Antibody substitutions at a strand surface of NAD kinase

An arginine sat on a strand of our target, offering a charged tip, a long stem to lie against and a backbone available for hydrogen bonds. The target was NAD kinase (nadK) from Syntrophomonas wolfei, and the binder was an antibody Fv. All structures and outcomes here were computed, so every verdict on binding is a prediction from a modelled interface, with no measurement behind it.

Target sequence: MKIILVNNRFKENTEKKAQEIAGQLSALNVEVIIDNGLDEPYAGTVDFIMVLGGDGTMLRAARRYGQRAIPVLGVNMGTVGFLSNIEINELAEYLPLILREEYSLEARMMLEVAVFQQQSLLTRVFCLNELLLRSNSPRMLSFALEISGQKLEPYRGDGLIVSTTTGSTAYSLSAGGPIADPQLDAFIVTPVASHIINKRPLVVSPEREISLHLLEEREAIIGIDGQIKMDFGAENRVLIKRAPHPLLMVNLKAKPFFTSIDRSLQRQ

Starting antibody: VH: QVQLQQWGAGLLKPSETLSLTCAVYGGSFSGYYWSWIRQPPGKGLEWIGEIYHSGYTNYNPSLKSRVTISVETSKNQFSLKLSSVTAADTAVYYCAREGFLEWSPYGMDVWGRGTLVTVSS VL: DIEMTQSPDSLAVSLGERATINCRSSQSVLYSSNNKNYLAWYQQNPGQPPKLLIYWASTRESGVPDRFSGSGSGTDFTLTISSLQAEDVAVYYCQQYYSTPRTFGQGTKVEIK

Predicted complex (target, then binder):
Amino acid sequence: MKIILVNNRFKENTEKKAQEIAGQLSALNVEVIIDNGLDEPYAGTVDFIMVLGGDGTMLRAARRYGQRAIPVLGVNMGTVGFLSNIEINELAEYLPLILREEYSLEARMMLEVAVFQQQSLLTRVFCLNELLLRSNSPRMLSFALEISGQKLEPYRGDGLIVSTTTGSTAYSLSAGGPIADPQLDAFIVTPVASHIINKRPLVVSPEREISLHLLEEREAIIGIDGQIKMDFGAENRVLIKRAPHPLLMVNLKAKPFFTSIDRSLQRQ
Amino acid sequence: QVQLQQWGAGLLKPSETLSLTCAVYGGSFSGYYWSWIRQPPGKGLEWIGEIYHSGYTNYNPSLKSRVTISVETSKNQFSLKLSSVTAADTAVYYCAREGFLEWSPYGMDVWGRGTLVTVSS
Amino acid sequence: DIEMTQSPDSLAVSLGERATINCRSSQSVLYSSNNKNYLAWYQQNPGQPPKLLIYWASTRESGVPDRFSGSGSGTDFTLTISSLQAEDVAVYYCQQYYSTPRTFGQGTKVEIK
């Protein structure tokens, strides 16, 4: 059995704990690949991904490995968020179940974000929470939103968020979007400080394609999961679709979403 | 190793339609853009267009009105049709794969051997 | 369209000597967000298809000898053959893949002096 162990050595210094866990797994004849964020993603075949840390570390793991359809377990290291399943002090208890593959999986929709220079693909990125389009200057943006080729009336304001249901509790919530059940597949499209009174958040079928482009020459930014920043100009457009594969989150311990909302949001 | 094999008629009369096919062996058809490029004898290279495995196309504006690129995904093939040919369309025609790494394109990393198409005057 | 201009049109170099080919684009081919230049170099031997040598301006394709190197950024690019070999006699093309249509330089013929 081969496992990727994901940590963030630049936040809260989890290196010592990751080495301890790698040692425990090796003693059980488990091959461990450590991904601390410094190297390229491991390219070889693996059976399981274990994430040590908070939601931010899970977001990076999802972007790196989420399209590989590998089970991903969130292990909380102190700050409870929305994406961890078990606590670090419970790992020894659940480890036999992990090794025997005795767990359920919860699928979480991801976004595929393709950035174009005119009609030429420049890059694709994947995200678990959201894409943010925002101004990179004091001036407002004027931009077009198309949903499956249907052009909406132009937007004017600070930007726009396109979120998954998992991302509904992140930036989308702060911008006035709804909390969504993460078991639903949908886009949540939330304007940021819109100057157009009738622009409300939209909940959109995951089968739709969402396109964004600027209507005036402005410096803008595309943000991905609050962790990746991409320049975005008048010659660019972005196409957003449901990613081919969901993130497969491991469920070892019941974690009721609705009864935990207030506690999880307060800890953010 | 990915290999491209191409075929089609090499001699045409003016006003006919050029039709070429390229087949992909030894690798994935999905996830790539597939291109057609031509080279008149003794001259440089001209990009004709590309197609994604899903059927999405981009064409050179200079040829757009006459060109059609299509896919047959069940056979791992893509094809070129160029209508209303003239002597100016005489060239070696290449199929190629646009390489893809780190979620970005990196140029045309695999090429067919080329097909000379001559349009009689 | 992004116009690609190569210089010189032809080049004669003694065996073992350095060959230098320049390529200029009419617009930047750098995507600043990933810091990649969407520029490739190809080698074409007579009767053969082009062969990819360099991508992202400076990265050698697998199997390409160390004597080939690419440099430059934005609009100005250089292909260097540090020590010309007999098998390097070919036509060399630069190509941008930043935008559509994809465009090639006019080619540079390299010969042995």
């Amino acid at each position: 059995m081969k496992i990727i162990l994901v940590n963030n050595r630049f936040k809260e210094n989890t290196e010592k704990k990751a080495q301890e866990i790698a040692g425990q797994l090796s003693a059980l004849n488990v091959e461990v690949i450590i991904d601390n964020g410094l190297d390229e993603p491991y390219a070889g075949t693996v059976d399981f991904i274990m994430v040590l840390g908070g939601d931010g570390t899970m977001l990076r793991a999802a972007r790196r490995y989420g399209q590989r359809a590998i089970p991903v377990l969130g292990v909380n290291m102190g700050t409870v968020g929305f994406l961890s399943n078990i606590e670090i002090n419970e790992l020894a208890e659940y480890l036999p179940l992990i090794l025997r593959e005795e767990y359920s999986l919860e699928a979480r929709m991801m976004l595929e974000v393709a950035v174009f220079q005119q009609q030429s693909l420049l890059t694709r990125v994947f995200c678990l929470n959201e894409l943010l389009l925002r101004s990179n200057s004091p001036r407002m943006l004027s931009f077009a939103l198309e949903i499956s080729g249907q052009k909406l009336e132009p937007y004017r304001g600070d930007g726009l968020i396109v979120s998954t249901t998992t991302g509904s509790t992140a930036y989308s919530l702060s911008a006035g979007g709804p909390i969504a059940d993460p078991q639903l597949d949908a886009f949540i499209v939330t304007p940021v400080a819109s100057h157009i009174i009738n622009k409300r958040p939209l909940v959109v079928s995951p089968e739709r394609e969402i396109s964004l482009h600027l209507l005036e020459e402005r410096e803008a930014i595309i943000g991905i999961d609050g962790q990746i920043k991409m320049d975005f100009g008048a010659e660019n457009r972005v196409l957003i679709k449901r990613a081919p594969h969901p993130l497969l989150m491991v469920n070892l311990k019941a974690k009721p979403f609705f009864t935990s909302i207030d506690r999880s949001l307060q800890r953010q | 190793q990915v290999q491209l094999q191409q075929w089609g008629a090499g001699l045409l009369k003016p006003s006919e339609t050029l039709s070429l096919t390229c087949a992909v062996y030894g690798g994935s058809f999905s996830g790539y853009y597939w291109s057609w490029i031509r080279q008149p004898p003794g001259k440089g290279l001209e990009w004709i267009g590309e197609i994604y495995h899903s059927g999405y196309t981009n064409y050179n504006p200079s040829l757009k009105s006459r060109v059609t690129i299509s896919v047959e995904t069940s056979k791992n093939q893509f094809s070129l049709k160029l209508s209303s040919v003239t002597a100016a369309d005489t060239a070696v025609y290449y199929c190629a794969r646009e390489g893809f790494l780190e979620w970005s394109p990196y140029g045309m990393d695999v090429w067919g051997r080329g097909t000379l198409v001559t349009v009689s005057s | 369209d992004i116009e690609m201009t190569q210089s010189p049109d032809s080049l004669a170099v003694s065996l073992g000597e350095r060959a230098t080919i320049n390529c200029r684009s009419s617009q930047s081919v750098l995507y600043s967000s990933n810091n990649k230049n969407y520029l490739a170099w190809y080698q074409q031997n007579p009767g053969q298809p082009p062969k990819l040598l360099i991508y992202w301006a400076s990265t050698r394709e697998s199997g390409v000898p160390d004597r080939f190197s690419g440099s430059g950024s934005g609009t100005d690019f250089t292909l260097t053959i540090s020590s010309l070999q007999a098998e390097d006699v070919a036509v060399y093309y630069c190509q941008q893949y930043y935008s559509t249509p994809r465009t090639f330089g006019q080619g540079t013929k390299v010969e042995i002096k």

Numbering runs sequentially along each chain, which makes that arginine Arg124. At the start, the heavy-chain loops met the target around it, while the light-chain loops covered target Ser120 and Leu122 and reached across to Met230 and Asp231.

1. Heavy-chain Asn58Tyr with light-chain Arg102Leu was predicted to bind far worse than the start. Heavy-chain Asn58 had hydrogen-bonded to the backbone of target Gln119, and light-chain Arg102 to target Ser120. The variant could not be placed reliably on the target, so its contacts were unknown. Disrupting those polar links was a plausible cause, but neither substitution was tested alone. Both were dropped.

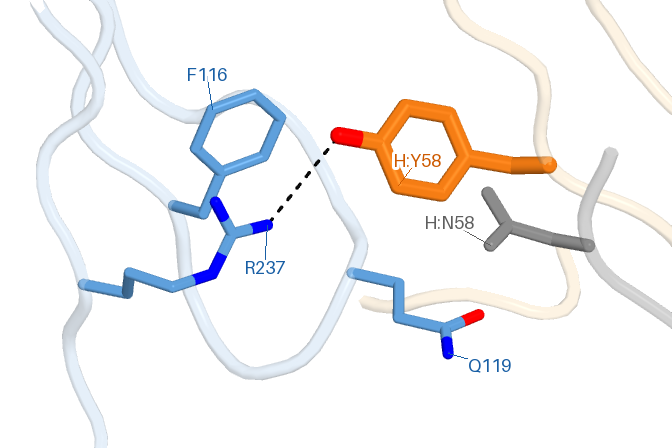
Heavy-chain Asn58Tyr is shown near target Phe116, Gln119 and Arg237, with the old side chain gray, the new one orange and target residues blue. These views use one predicted model apiece and draw its polar contacts as dashes; a bond that most other predictions lack is treated as absent in the text.

2. Heavy-chain Tyr56Ser/Trp103Phe came out ahead in the prediction and became the best design so far. In CDR-H3, Phe103 kept the backbone hydrogen bonds to target Thr123 and Arg124 and still lay against Arg124, but exchanged target Phe126 for Val125. In CDR-H2, Ser56 gave up only a glancing contact with target Gln119. Nearby, heavy-chain Phe100 settled against the arginine, while heavy-chain Ser104 lost its bond to target Thr123. The smaller ring may have let the loop seat better, though either substitution could have contributed.

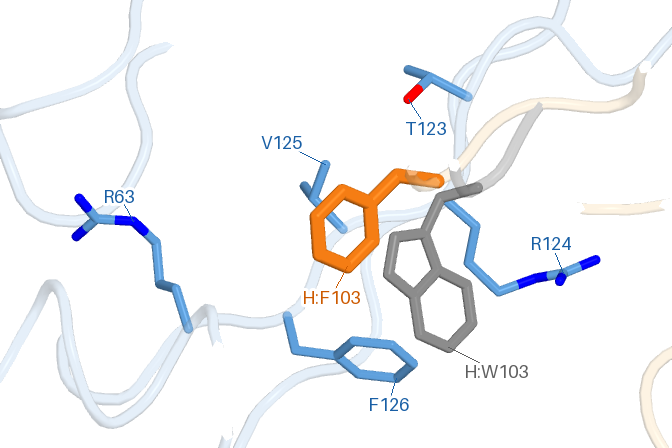
Heavy-chain Trp103Phe is shown with target Arg63 and Thr123 through Phe126.

3. With light-chain Ser33Val, predicted affinity fell sharply. This CDR-L1 serine had rested on target Met230 and hydrogen-bonded to the backbone of target Asp231. Valine touched both but had no hydroxyl to make the bond. Hydrogen bonds to target Gln119, Ser120 and Arg124 also disappeared elsewhere, although others formed. The serine's bond therefore seemed to help position the wider interface, and serine stayed.

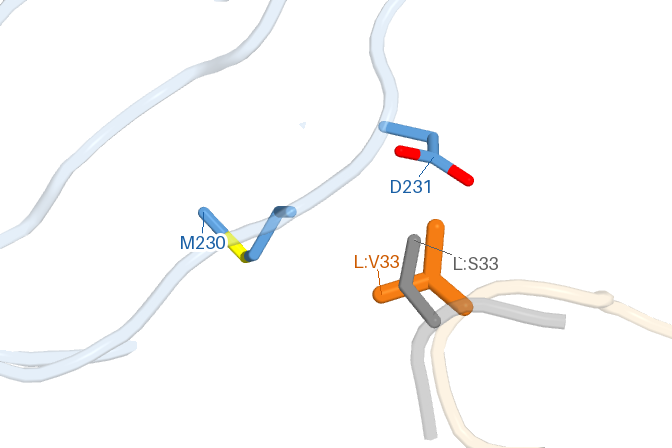
Light-chain Ser33Val is shown beside target Met230 and Asp231.

4. Heavy-chain Tyr52Trp/Ser54Glu with light-chain Asn34Phe was predicted to strengthen binding. In CDR-H2, Trp52 leaned on target Arg124 where tyrosine had made a hydrogen bond, and Glu54 formed a salt bridge with target Lys241 where serine had lacked a steady partner. In CDR-L1, Asn34 had only grazed target Leu122, whereas phenylalanine covered target Thr123, Ile228 and Met230. Both charge pairing and burial of a largely nonpolar patch could have helped. All three substitutions were carried forward.

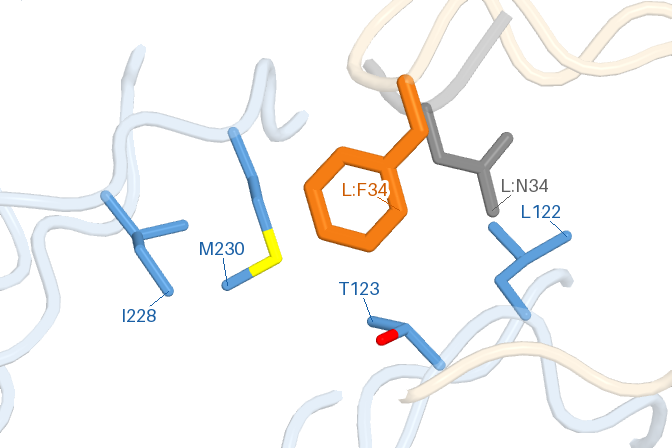
Light-chain Asn34Phe is shown among target Leu122, Thr123, Ile228 and Met230.

5. Heavy-chain Phe103Trp with light-chain Ser99Thr left predicted affinity about the same. Tryptophan preserved the backbone bonds and the contact with target Val125, while trading target Arg63 for Ile228. Light-chain residue 99, in CDR-L3, only brushed target Ser120 in either form. The extra bulk brought no evident benefit, and neither substitution was kept.

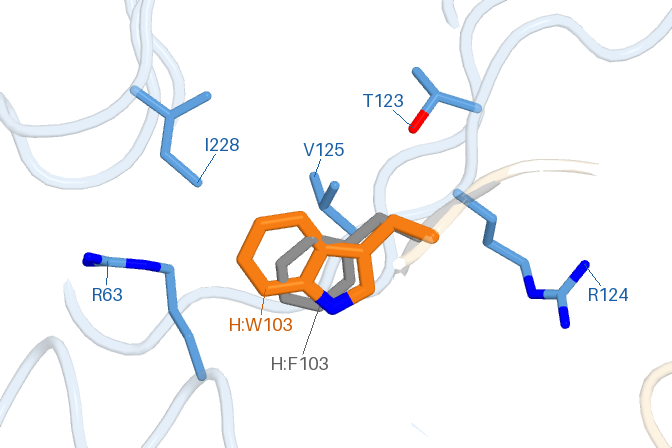
Heavy-chain Phe103Trp is shown with target Arg63, Thr123, Arg124, Val125 and Ile228.

6. Heavy-chain Glu102His/Phe103Trp with light-chain Ser99Thr came out level in the prediction and was set aside. This trial differed from the previous one only by the histidine. Heavy-chain Glu102 had lain against target Glu40, placing negative charges close together, and histidine kept the contact without that pairing. Apparently the repulsion cost little, perhaps because water screened it.

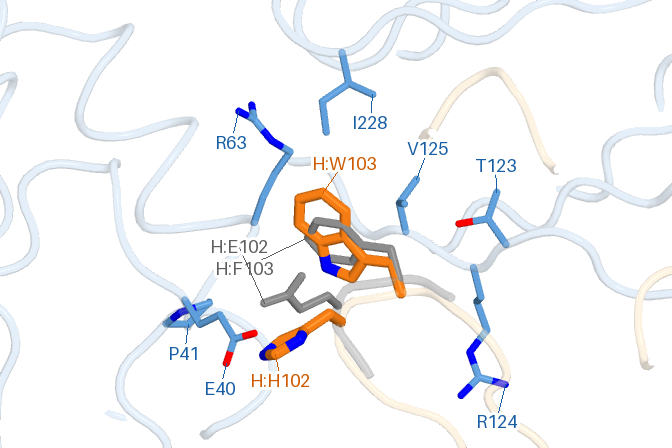
Heavy-chain Glu102His/Phe103Trp is shown near target Glu40, Arg63, Arg124, Val125 and Ile228.

7. Heavy-chain Gly31Trp/Trp52Thr with light-chain Tyr31Ile was predicted to impair binding severely. Beforehand, the backbone of heavy-chain Gly31 had hydrogen-bonded to target Arg124, heavy-chain Trp52 had lain against that arginine, and light-chain Tyr31 had covered target Leu122 and Thr123. No trustworthy arrangement of the new complex emerged. Crowding at the glycine or loss of either aromatic side chain could have been responsible, and all three substitutions were discarded.

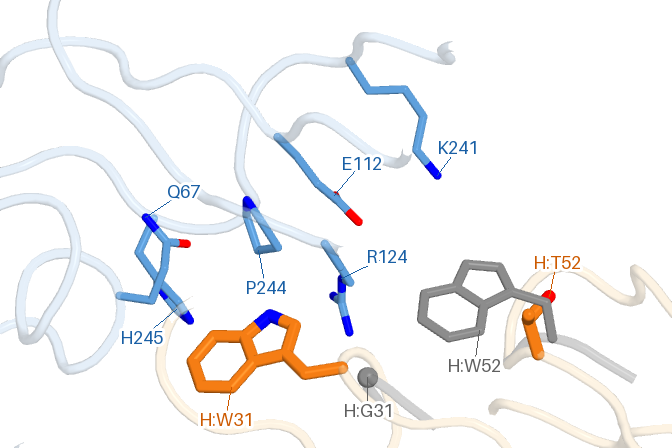
Heavy-chain Gly31Trp/Trp52Thr is shown with target residues including Glu112, Arg124 and Lys241.

8. Heavy-chain Phe100Leu with light-chain Ser99Thr was predicted to bind about as well as the best design so far. The CDR-H3 phenylalanine had contacted target Leu121 and Arg124, while leucine scarcely reached Leu121. The threonine again only skimmed target Ser120. Heavy-chain Gly31 lost its bond to the arginine, but heavy-chain Leu101 gained contact with target Glu40, possibly offsetting the losses. The pair was not adopted.

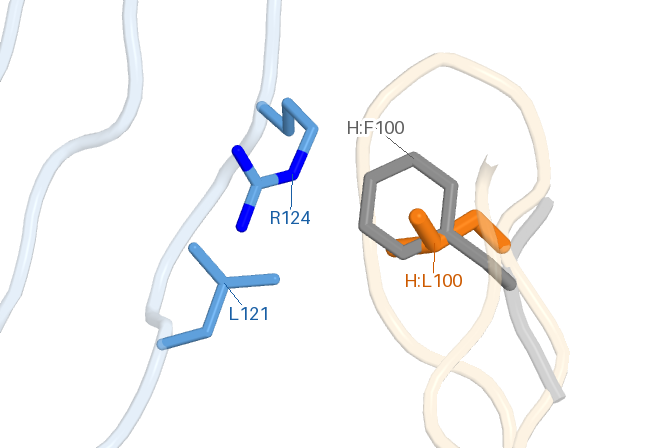
Heavy-chain Phe100Leu is shown beside target Leu121 and Arg124.

9. Heavy-chain Ser104Thr alone was predicted to weaken binding and was rejected. Both residues made only faint contact with target Leu122, so local contacts did not explain the result. Elsewhere, target Arg124 lost its contacts with heavy-chain Gly31 and Phe100, and heavy-chain Glu54 approached the like-charged target Glu112. The added methyl group may have shifted CDR-H3, at a cost that a new salt bridge between heavy-chain Glu102 and target Arg64 did not repay.

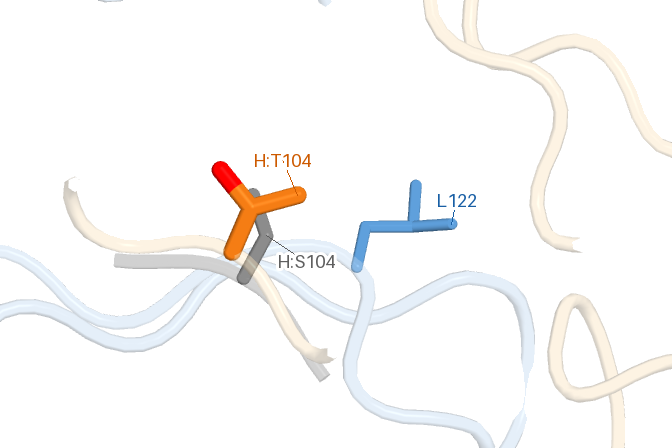
Heavy-chain Ser104Thr is shown next to target Leu122.

10. With heavy-chain Trp52Tyr/Ser104Thr and light-chain Phe34Tyr, predicted affinity rose slightly, and this became the best design so far. Heavy-chain Tyr52 both lay against target Arg124 and hydrogen-bonded to it. Light-chain Tyr34 lost target Ile228 but stayed on Thr123 and Met230, adding a hydrogen bond to Thr123. Heavy-chain Thr104 still hardly touched target Leu122. Since threonine had been unfavorable alone, the tyrosines probably supplied the gain, though their shares could not be separated.

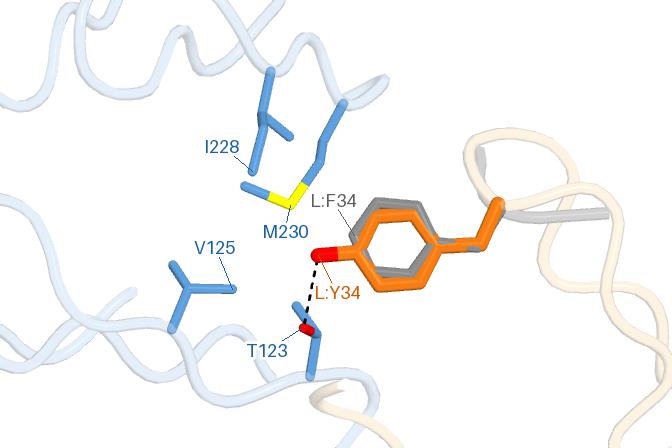
Light-chain Phe34Tyr is shown among target Thr123, Val125, Ile228 and Met230.

11. Heavy-chain Phe100Leu, this time alone, came out far behind in the prediction. Phenylalanine had rested on target Arg124, whereas leucine found no lasting partner. Heavy-chain Glu102 moved from target Glu40 to Pro41 and Arg64, and light-chain Tyr31 lost target Thr123. A flat ring may have suited the arginine better, but leucine had been tolerated in trial 8, so the ring's value apparently depended on the surrounding residues. Phenylalanine was retained.

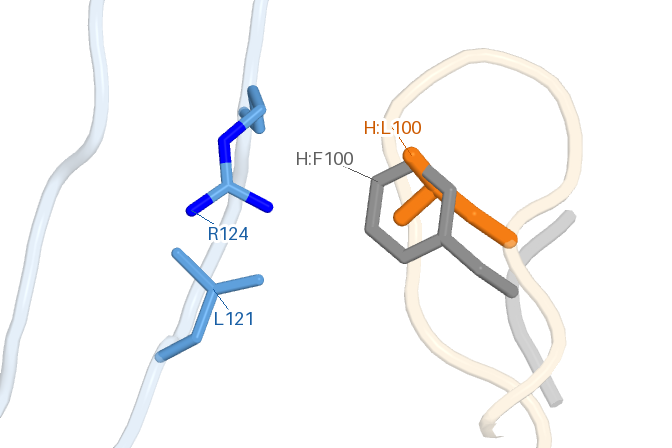
Heavy-chain Phe100Leu is shown with target Leu121 and Arg124.

12. Heavy-chain Ser56Asp/Glu102His with light-chain Thr100Val made no appreciable difference to predicted binding. Heavy-chain residue 56 still had no steady contact, and light-chain Val100 sat on target Ser120 as threonine had. The histidine replaced the like-charge pairing at target Glu40 with a hydrogen bond. That looked chemically attractive, yet again no benefit appeared, and none of the three was kept.

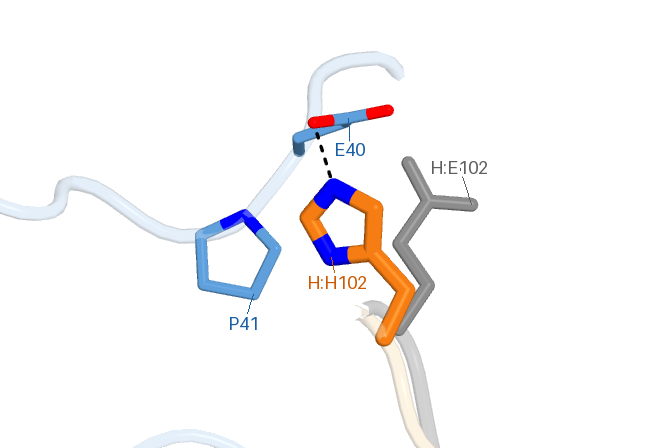
Heavy-chain Glu102His is shown beside target Glu40 and Pro41.

13. After light-chain Ser32Arg, predicted affinity was essentially unchanged. Serine had only a marginal contact with target Asp231 in this design. Arginine could in principle have paired with that acid, but it made no stable target contact and presumably faced solvent. The best design so far stood.

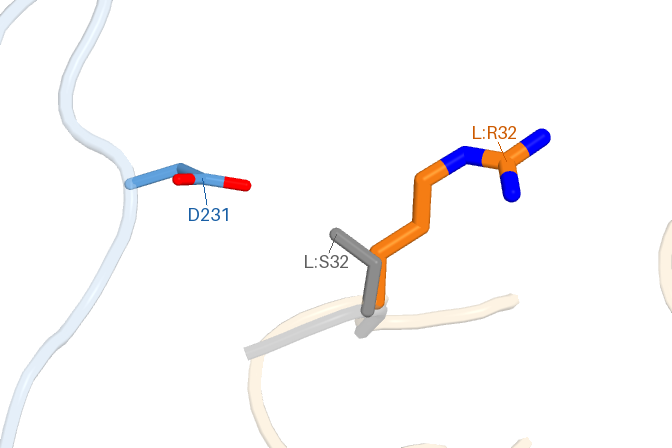
Light-chain Ser32Arg is shown near target Asp231.

14. Heavy-chain Glu102Gln/Phe103Trp was predicted to bind slightly worse and was dropped. Glutamine hydrogen-bonded to target Glu40, while tryptophan reproduced phenylalanine's backbone bonds and its contact with target Val125. These contacts offered no clear reason for the small loss.

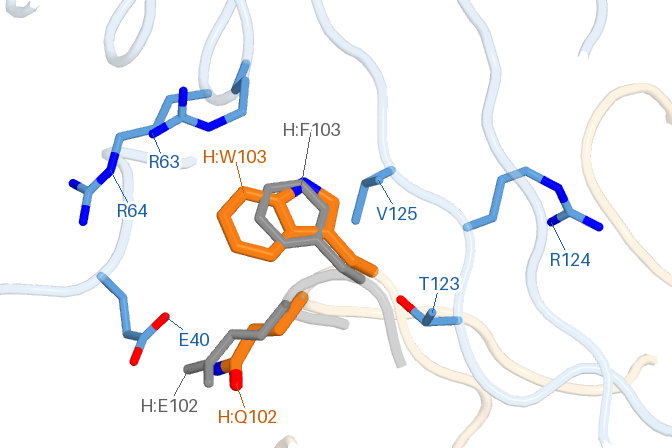
Heavy-chain Glu102Gln/Phe103Trp is shown with target Glu40, Arg63, Arg64 and Thr123 through Val125.

The overall best design came from trial 10. It carried heavy-chain Ser54Glu/Tyr56Ser/Trp103Phe/Ser104Thr and light-chain Asn34Tyr, had a confidently modelled interface, and was predicted to bind far better than the start.

Its sequence was: VH: QVQLQQWGAGLLKPSETLSLTCAVYGGSFSGYYWSWIRQPPGKGLEWIGEIYHEGSTNYNPSLKSRVTISVETSKNQFSLKLSSVTAADTAVYYCAREGFLEFTPYGMDVWGRGTLVTVSS VL: DIEMTQSPDSLAVSLGERATINCRSSQSVLYSSYNKNYLAWYQQNPGQPPKLLIYWASTRESGVPDRFSGSGSGTDFTLTISSLQAEDVAVYYCQQYYSTPRTFGQGTKVEIK

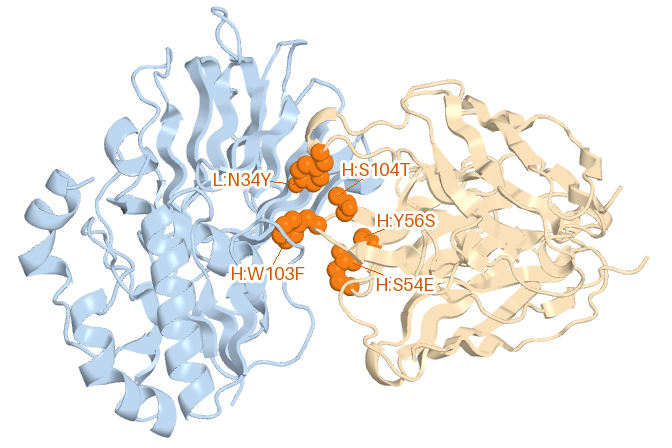
The whole final complex is shown with the target pale blue, the binder pale orange and side chains that differ from the start as orange spheres.

So what did this target want from a binder? Around target Arg124, the predictions favored aromatic side chains: tyrosine or tryptophan at heavy-chain 52 and phenylalanine at heavy-chain 100. Heavy-chain 103 held the target strand through its backbone, and phenylalanine was large enough there. Over target Leu122, Thr123 and Met230, the favored designs had an aromatic ring at light-chain 34, alongside light-chain Tyr31, Tyr38 and Tyr98. They also kept polar anchors, most clearly light-chain Ser33 and, on less direct evidence, heavy-chain Asn58 and light-chain Arg102.

The predictions argued against making those anchors hydrophobic or stripping rings from around the arginine. They showed no reward for removing the negative charge near target Glu40 or adding a positive one near target Asp231. They also favored judging each substitution in its setting, since a leucine tolerated in one design was costly in a close relative.